Researcher: The target is a transcription activator from Legionella: MLIVPTIEHIEGFTVSGWSVRTQNTDEANEKTAKLPGLWQRFYAGTPAAIATVYGVYSDYESDVNGFYSVTAGVASCYSQTELSTVSIQTGNYLVFHGNGPLPVAVVEIWKRVWDFFKTNRAYNRSYISDFEAYNGSNQVAVYIGFKATYQGASSSHEKH

The starting nanobody is: EVQLVESGGGVVQPGGSLRLSCAASGFFNSRDVLYWYRQAAGIERELIASIFYGIFTSYADSVKGRFTISRDNSENTMYLQMNSLRAEDTGLYYCVKDENVSPISPDNDDNAHWGQGTLVTVSS

Predicted starting complex, target first:
Amino acid sequence: MLIVPTIEHIEGFTVSGWSVRTQNTDEANEKTAKLPGLWQRFYAGTPAAIATVYGVYSDYESDVNGFYSVTAGVASCYSQTELSTVSIQTGNYLVFHGNGPLPVAVVEIWKRVWDFFKTNRAYNRSYISDFEAYNGSNQVAVYIGFKATYQGASSSHEKH
Amino acid sequence: EVQLVESGGGVVQPGGSLRLSCAASGFFNSRDVLYWYRQAAGIERELIASIFYGIFTSYADSVKGRFTISRDNSENTMYLQMNSLRAEDTGLYYCVKDENVSPISPDNDDNAHWGQGTLVTVSS
Repeated sequence: MLIVPTIEHIEGFTVSGWSVRTQNTDEANEKTAKLPGLWQRFYAGTPAAIATVYGVYSDYESDVNGFYSVTAGVASCYSQTELSTVSIQTGNYLVFHGNGPLPVAVVEIWKRVWDFFKTNRAYNRSYISDFEAYNGSNQVAVYIGFKATYQGASSSHEKH
Repeated sequence: EVQLVESGGGVVQPGGSLRLSCAASGFFNSRDVLYWYRQAAGIERELIASIFYGIFTSYADSVKGRFTISRDNSENTMYLQMNSLRAEDTGLYYCVKDENVSPISPDNDDNAHWGQGTLVTVSS
């Protein structure tokens, strides 16, 4: 199956919900893992999905090896002062679409994301904000912020 | 390396119930996705249930409403509760773990880990 992401320009917006600060080493240990509790808390306070649900990855200390924040929430349609907020930054995103039951659909998307960046060195992840967008029970997309590697030096110049 | 051992299979009459267990020799990571697959004779393996973050569950249409996946992190065990069993549910049931499903994980993850399976036979 040809799995080619698209490039979309996203106007920034705010997601409101619950947030945790974590790192991969903490998530590898059930005593320190925070992501399961995050999603349990979000769904305990949220009725059946009427709006798109977001999982937003932000505030990266560095890259995959540092601390980062995860926000489970919806676009700022909610004025409850107890909620955390995160801004999805305006910019260009590589968008990976999936369809099928969760979590299988989103797992397959992340495998494609990692494979894509492993084999397509023209793109580098920006590590500013990345997000999962869940629409209903079977539609999901993952948006990855990126910077294109300099391509101007390698572009052929057409004579005439 | 994590080993997965299924148990709880057996022979049951139609309409009966069974509870399968999958024990891991290591810990289930909170980022792991856990699956139940089944394989009937002469048919490809079928994904029937999955669980992510302990709360995101998904089921094949053929088992939806009858089967329930769950996980107990404190005992490092995943379960499949099977109710209202039918002859079509006969097969070898596999526990599967897929690692490293977070966007911030390194790209050096392993392939999915499979158990050896436990046999479920639904017959009178």

How does it sit?

Modeller: CDR1 lies against target Glu27, Ala28, Val104 and Val107. CDR2 covers the target helix around Trp39 and the stretch from Pro101 to Pro103, while CDR3 reaches target Tyr57, Tyr68, Trp110 and Trp114. Numbering is sequential along each chain, with no antibody scheme. All structures and outcomes here are computed, not measured.

Researcher: Each variant faces the incumbent, the best design so far. What does Ala112Glu do in CDR3?

Modeller: Binder Ala112 has no steady target contact. The variant ranks higher and becomes the incumbent. Glutamate finds no lasting partner either, so the contacts don't explain the gain.

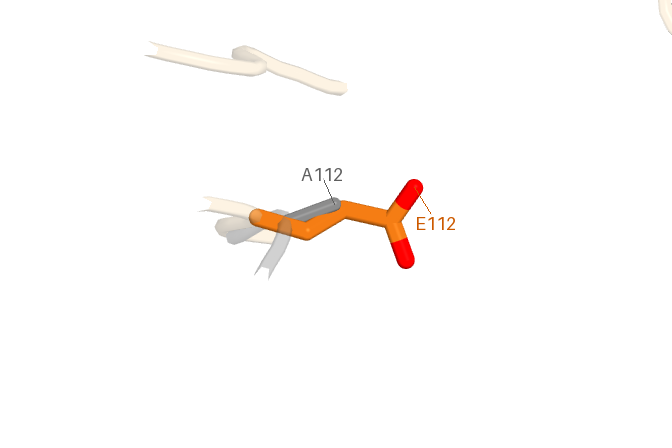
Ala112Glu, with the old side chain gray and the new one orange; target residues, blue in other close-ups, are too distant to appear. Here and below, any dashes link polar atoms that lie close in one sampled model; some don't hold up in repeat predictions, and the text doesn't count them.

Researcher: And Tyr53Val, in CDR2?

Modeller: The tyrosine rests on target Leu35, Pro36 and Trp39. Valine brings a large predicted loss, with no reliable pose. It is probably too short to span that patch.

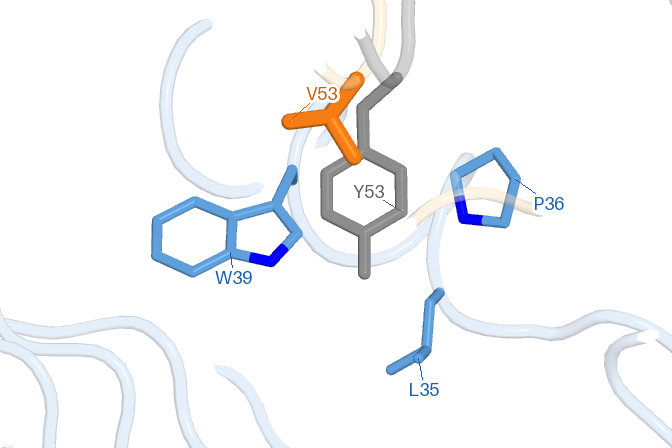
Tyr53Val beside target Leu35, Pro36 and Trp39.

Researcher: What about Ser50Met, also in CDR2?

Modeller: The serine sits against target Pro103. This variant ranks far lower and cannot be placed with confidence. There may be little room for a longer side chain.

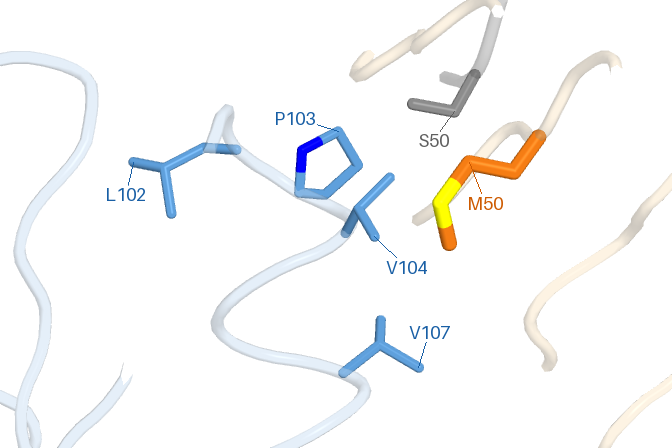
Ser50Met with target Leu102, Pro103, Val104 and Val107.

Researcher: How does Ser102Tyr fare in CDR3?

Modeller: The serine's backbone hydrogen-bonds to target Trp114. The variant underperforms badly in silico. Tyrosine only grazes target Asn24 and Trp110, and binder positions 102 and 105 both lose backbone bonds to Trp114, suggesting that the ring disturbs the loop.

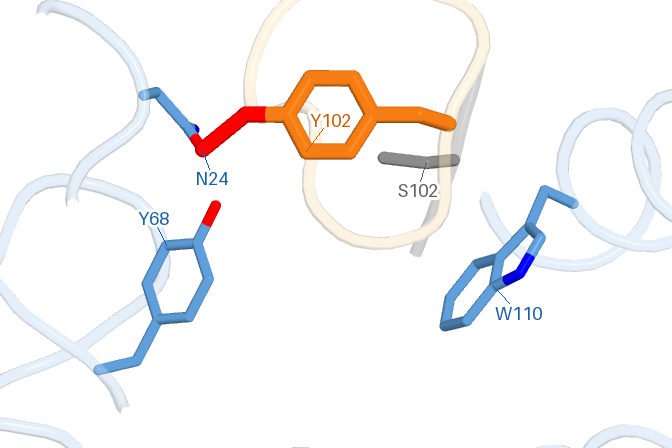
Ser102Tyr near target Asn24, Tyr68 and Trp110.

Researcher: And Ile104Tyr, further along that loop?

Modeller: The isoleucine touches target Tyr57 and Tyr68, and its backbone bonds to Asn24. Predicted affinity is far lower, and no dependable pose emerges. The site may prefer a compact aliphatic group.

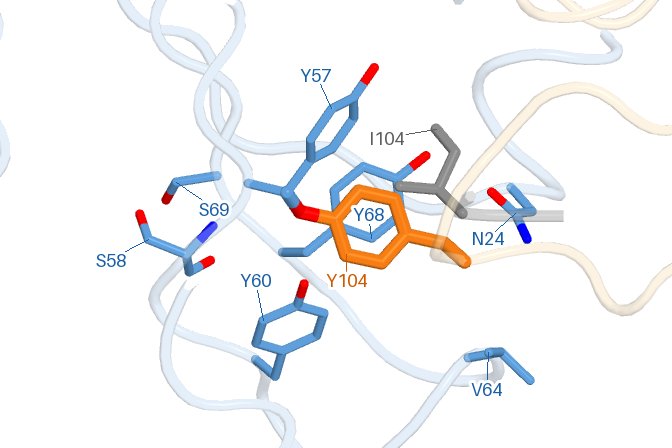
Ile104Tyr among target Asn24, Tyr57, Val64 and Tyr68.

Researcher: What happens with Pro103Met in the binder's CDR3?

Modeller: This proline lies against target Tyr57 and Trp110, with a backbone bond to Arg125. The variant ranks lower. Methionine meets target Val106 and Trp110 but not Tyr57 or Arg125, and binder Asp107 leaves target Trp114. A flexible chain may not repay those losses.

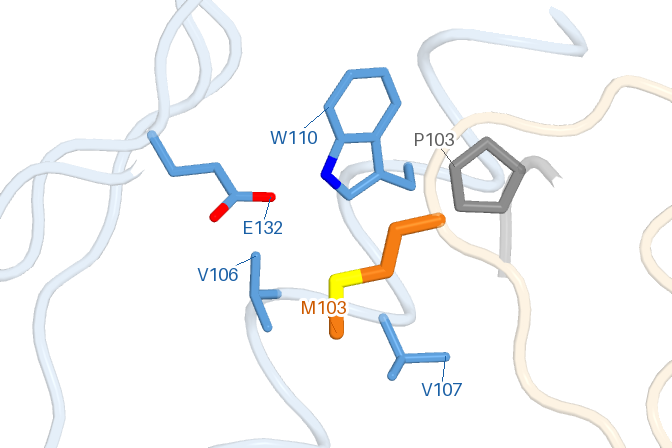
Pro103Met near target Val106, Val107 and Trp110, with the old binder laid onto the new pose.

Researcher: What about Val33Phe, in CDR1?

Modeller: The valine contacts target Val107. The variant outperforms the incumbent in silico, so Val33Phe joins Ala112Glu. Phenylalanine keeps Val107 and adds target Pro103, while binder Arg31 moves from target Glu27 to Ala28. The wider nonpolar contact plausibly outweighs a lost salt bridge between binder Asp98 and target Lys111.

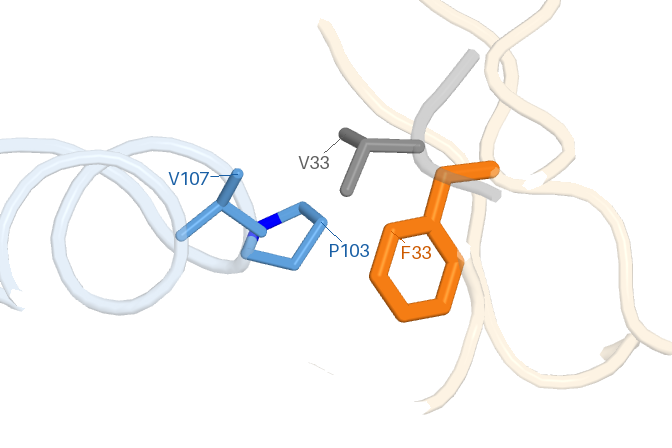
Val33Phe beside target Pro103 and Val107.

Researcher: And Phe52Leu, in CDR2?

Modeller: The ring covers target Leu102 and Pro103. The predicted loss is large. Leucine retains only Pro103 and the binder shifts, so the ring probably helps seat it.

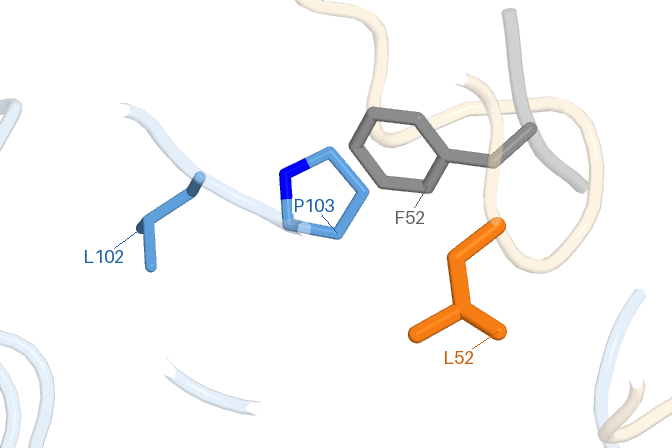
Phe52Leu with target Leu102 and Pro103.

Researcher: How does Arg31Phe do in CDR1?

Modeller: The arginine leans on target Ala28 and hydrogen-bonds to its backbone. This variant ranks far lower. Phenylalanine meets target Glu27 and Leu35 in a shifted pose, where binder Tyr35 loses target Pro103 and binder Phe52 loses target Leu102. New contacts, including a salt bridge from binder Arg71 to target Glu30, apparently cannot compensate.

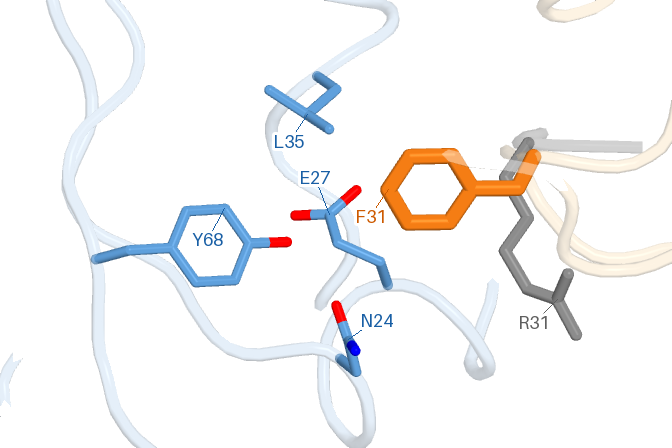
Arg31Phe near target Glu27 and Leu35, with the old binder laid onto the new pose.

Researcher: What does Tyr53Asp do?

Modeller: The tyrosine still covers target Leu35, Pro36 and Trp39, and its backbone bonds to Gln40. Predicted affinity is much lower, with no trustworthy pose. A short, charged group likely suits that nonpolar patch poorly.

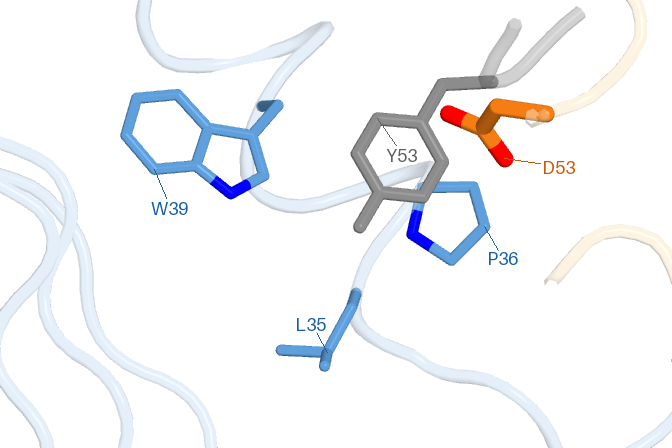
Tyr53Asp beside target Leu35, Pro36 and Trp39.

Researcher: And Ser50Ile?

Modeller: In the incumbent, the serine only brushes target Leu102, Pro103 and Val104. The variant underperforms in silico. Isoleucine contacts target Pro101 and Pro103, but binder Tyr35 loses that same Pro103, and binder Ser58 loses its hydrogen bond to the target Leu102 backbone. As with methionine, bulk may crowd the neighbours.

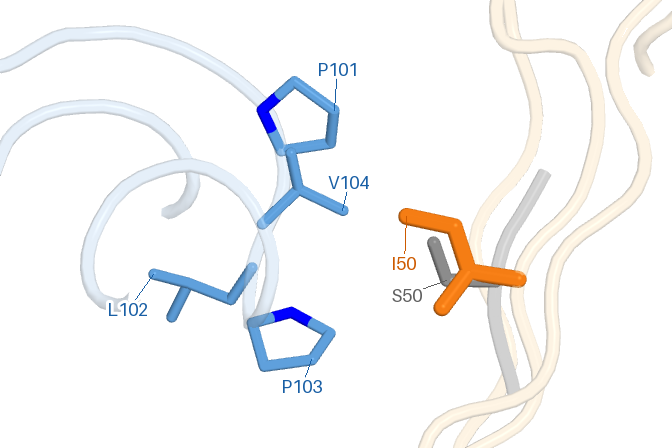
Ser50Ile with target Pro101, Leu102, Pro103 and Val104.

Researcher: What about Phe52Val?

Modeller: The phenylalanine spans target Leu102 and Pro103. Valine ranks far lower. Like leucine, it keeps only Pro103, which suggests that hydrophobicity without the ring's reach is insufficient.

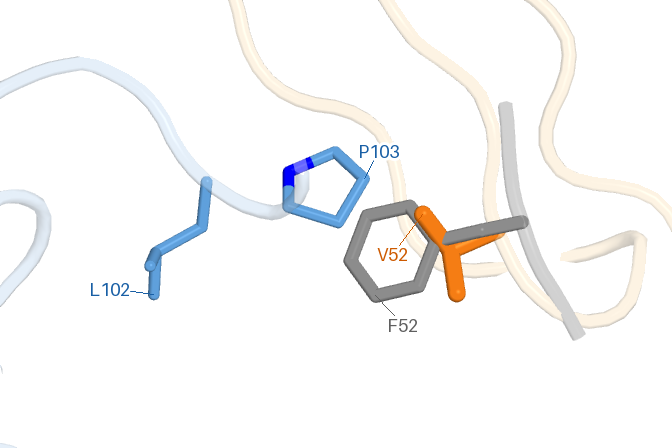
Phe52Val beside target Leu102 and Pro103.

Researcher: How does Pro103Phe fare?

Modeller: The binder's proline now touches target Trp110. The substitution gives a predicted gain and is carried forward. Phenylalanine keeps Trp110 and adds target Pro103, Val106 and Val107. A broad, rigid ring may fit this helix face better than methionine, although that variant lacks Val33Phe, so the comparison is imperfect.

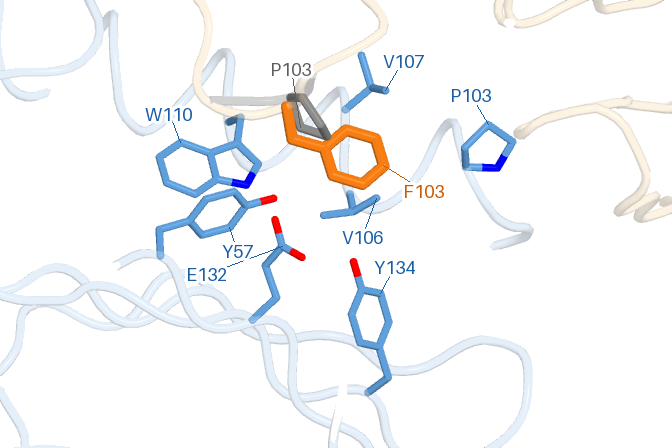
Pro103Phe among target Pro103, Val106, Val107 and Trp110.

Researcher: And Ile104Trp?

Modeller: The isoleucine nestles among target Tyr57, Val64, Tyr68 and Trp110. Predicted affinity is lower. Tryptophan adds a hydrogen bond to target Asn24 and a backbone bond to Trp114, but gives up Tyr57. Binder Ser102 also loses its bond to target Tyr68, and binder Phe103 leaves target Pro103. As with tyrosine, a large ring may unsettle the loop.

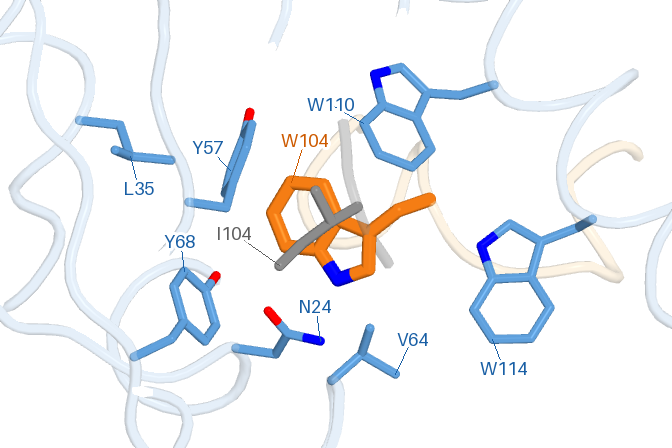
Ile104Trp with target Asn24, Tyr57, Val64, Tyr68, Trp110 and Trp114.

Researcher: What happens with Tyr53Ser?

Modeller: The tyrosine lies over target Leu35, Pro36 and Trp39, with its backbone bonded to Gln40. Serine underperforms heavily in silico, leaving the pose uncertain. A hydroxyl alone seems no replacement for the ring.

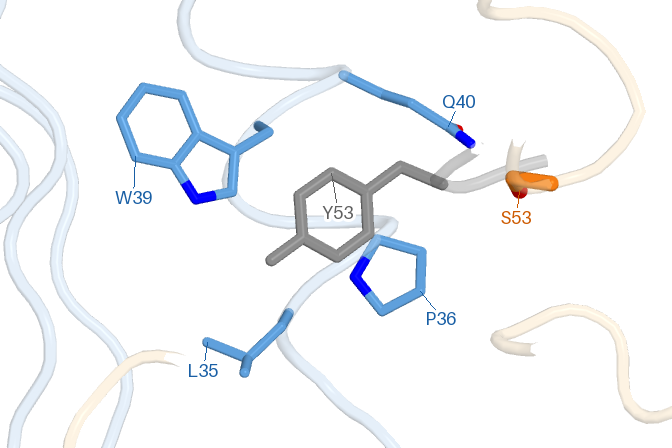
Tyr53Ser, laid onto the earlier design's pose, near target Leu35, Pro36, Trp39 and Gln40.

Researcher: Which design ranks highest overall?

Modeller: Ala112Glu/Val33Phe/Pro103Phe, which ranks far higher than the start and has a confidently predicted interface: EVQLVESGGGVVQPGGSLRLSCAASGFFNSRDFLYWYRQAAGIERELIASIFYGIFTSYADSVKGRFTISRDNSENTMYLQMNSLRAEDTGLYYCVKDENVSFISPDNDDNEHWGQGTLVTVSS

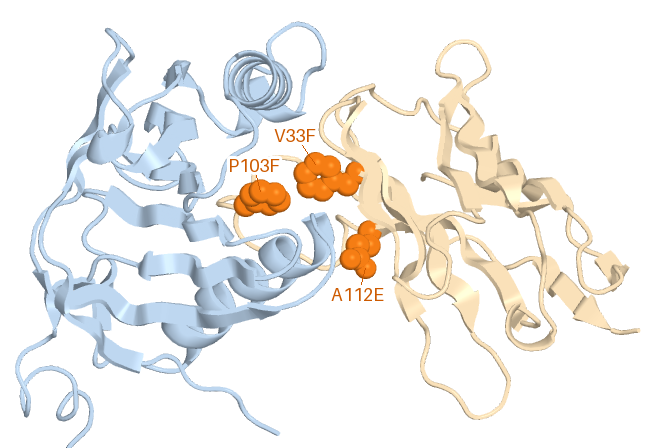
The final complex, with the target pale blue, the binder pale orange and the Ala112Glu/Val33Phe/Pro103Phe side chains as orange spheres.

Researcher: So what does this target want from a binder?

Modeller: The predictions favor aromatic rings on its nonpolar surfaces. Binder Phe33, Phe52 and Phe103 gather around target Pro103, with Phe103 extending along the helix to Trp110, while binder Tyr53 covers target Leu35, Pro36 and Trp39. Avoid shrinking binder positions 52 and 53, where every smaller replacement ranks far lower.

Elsewhere on the binder, they favor small serines at 50 and 102, compact isoleucine at 104, and arginine over phenylalanine at 31. Glutamate is favored at 112, without an evident contact. Avoid added bulk at 50, 102 and 104, where a side chain can gain contacts while its neighbours lose their packing and hydrogen bonds.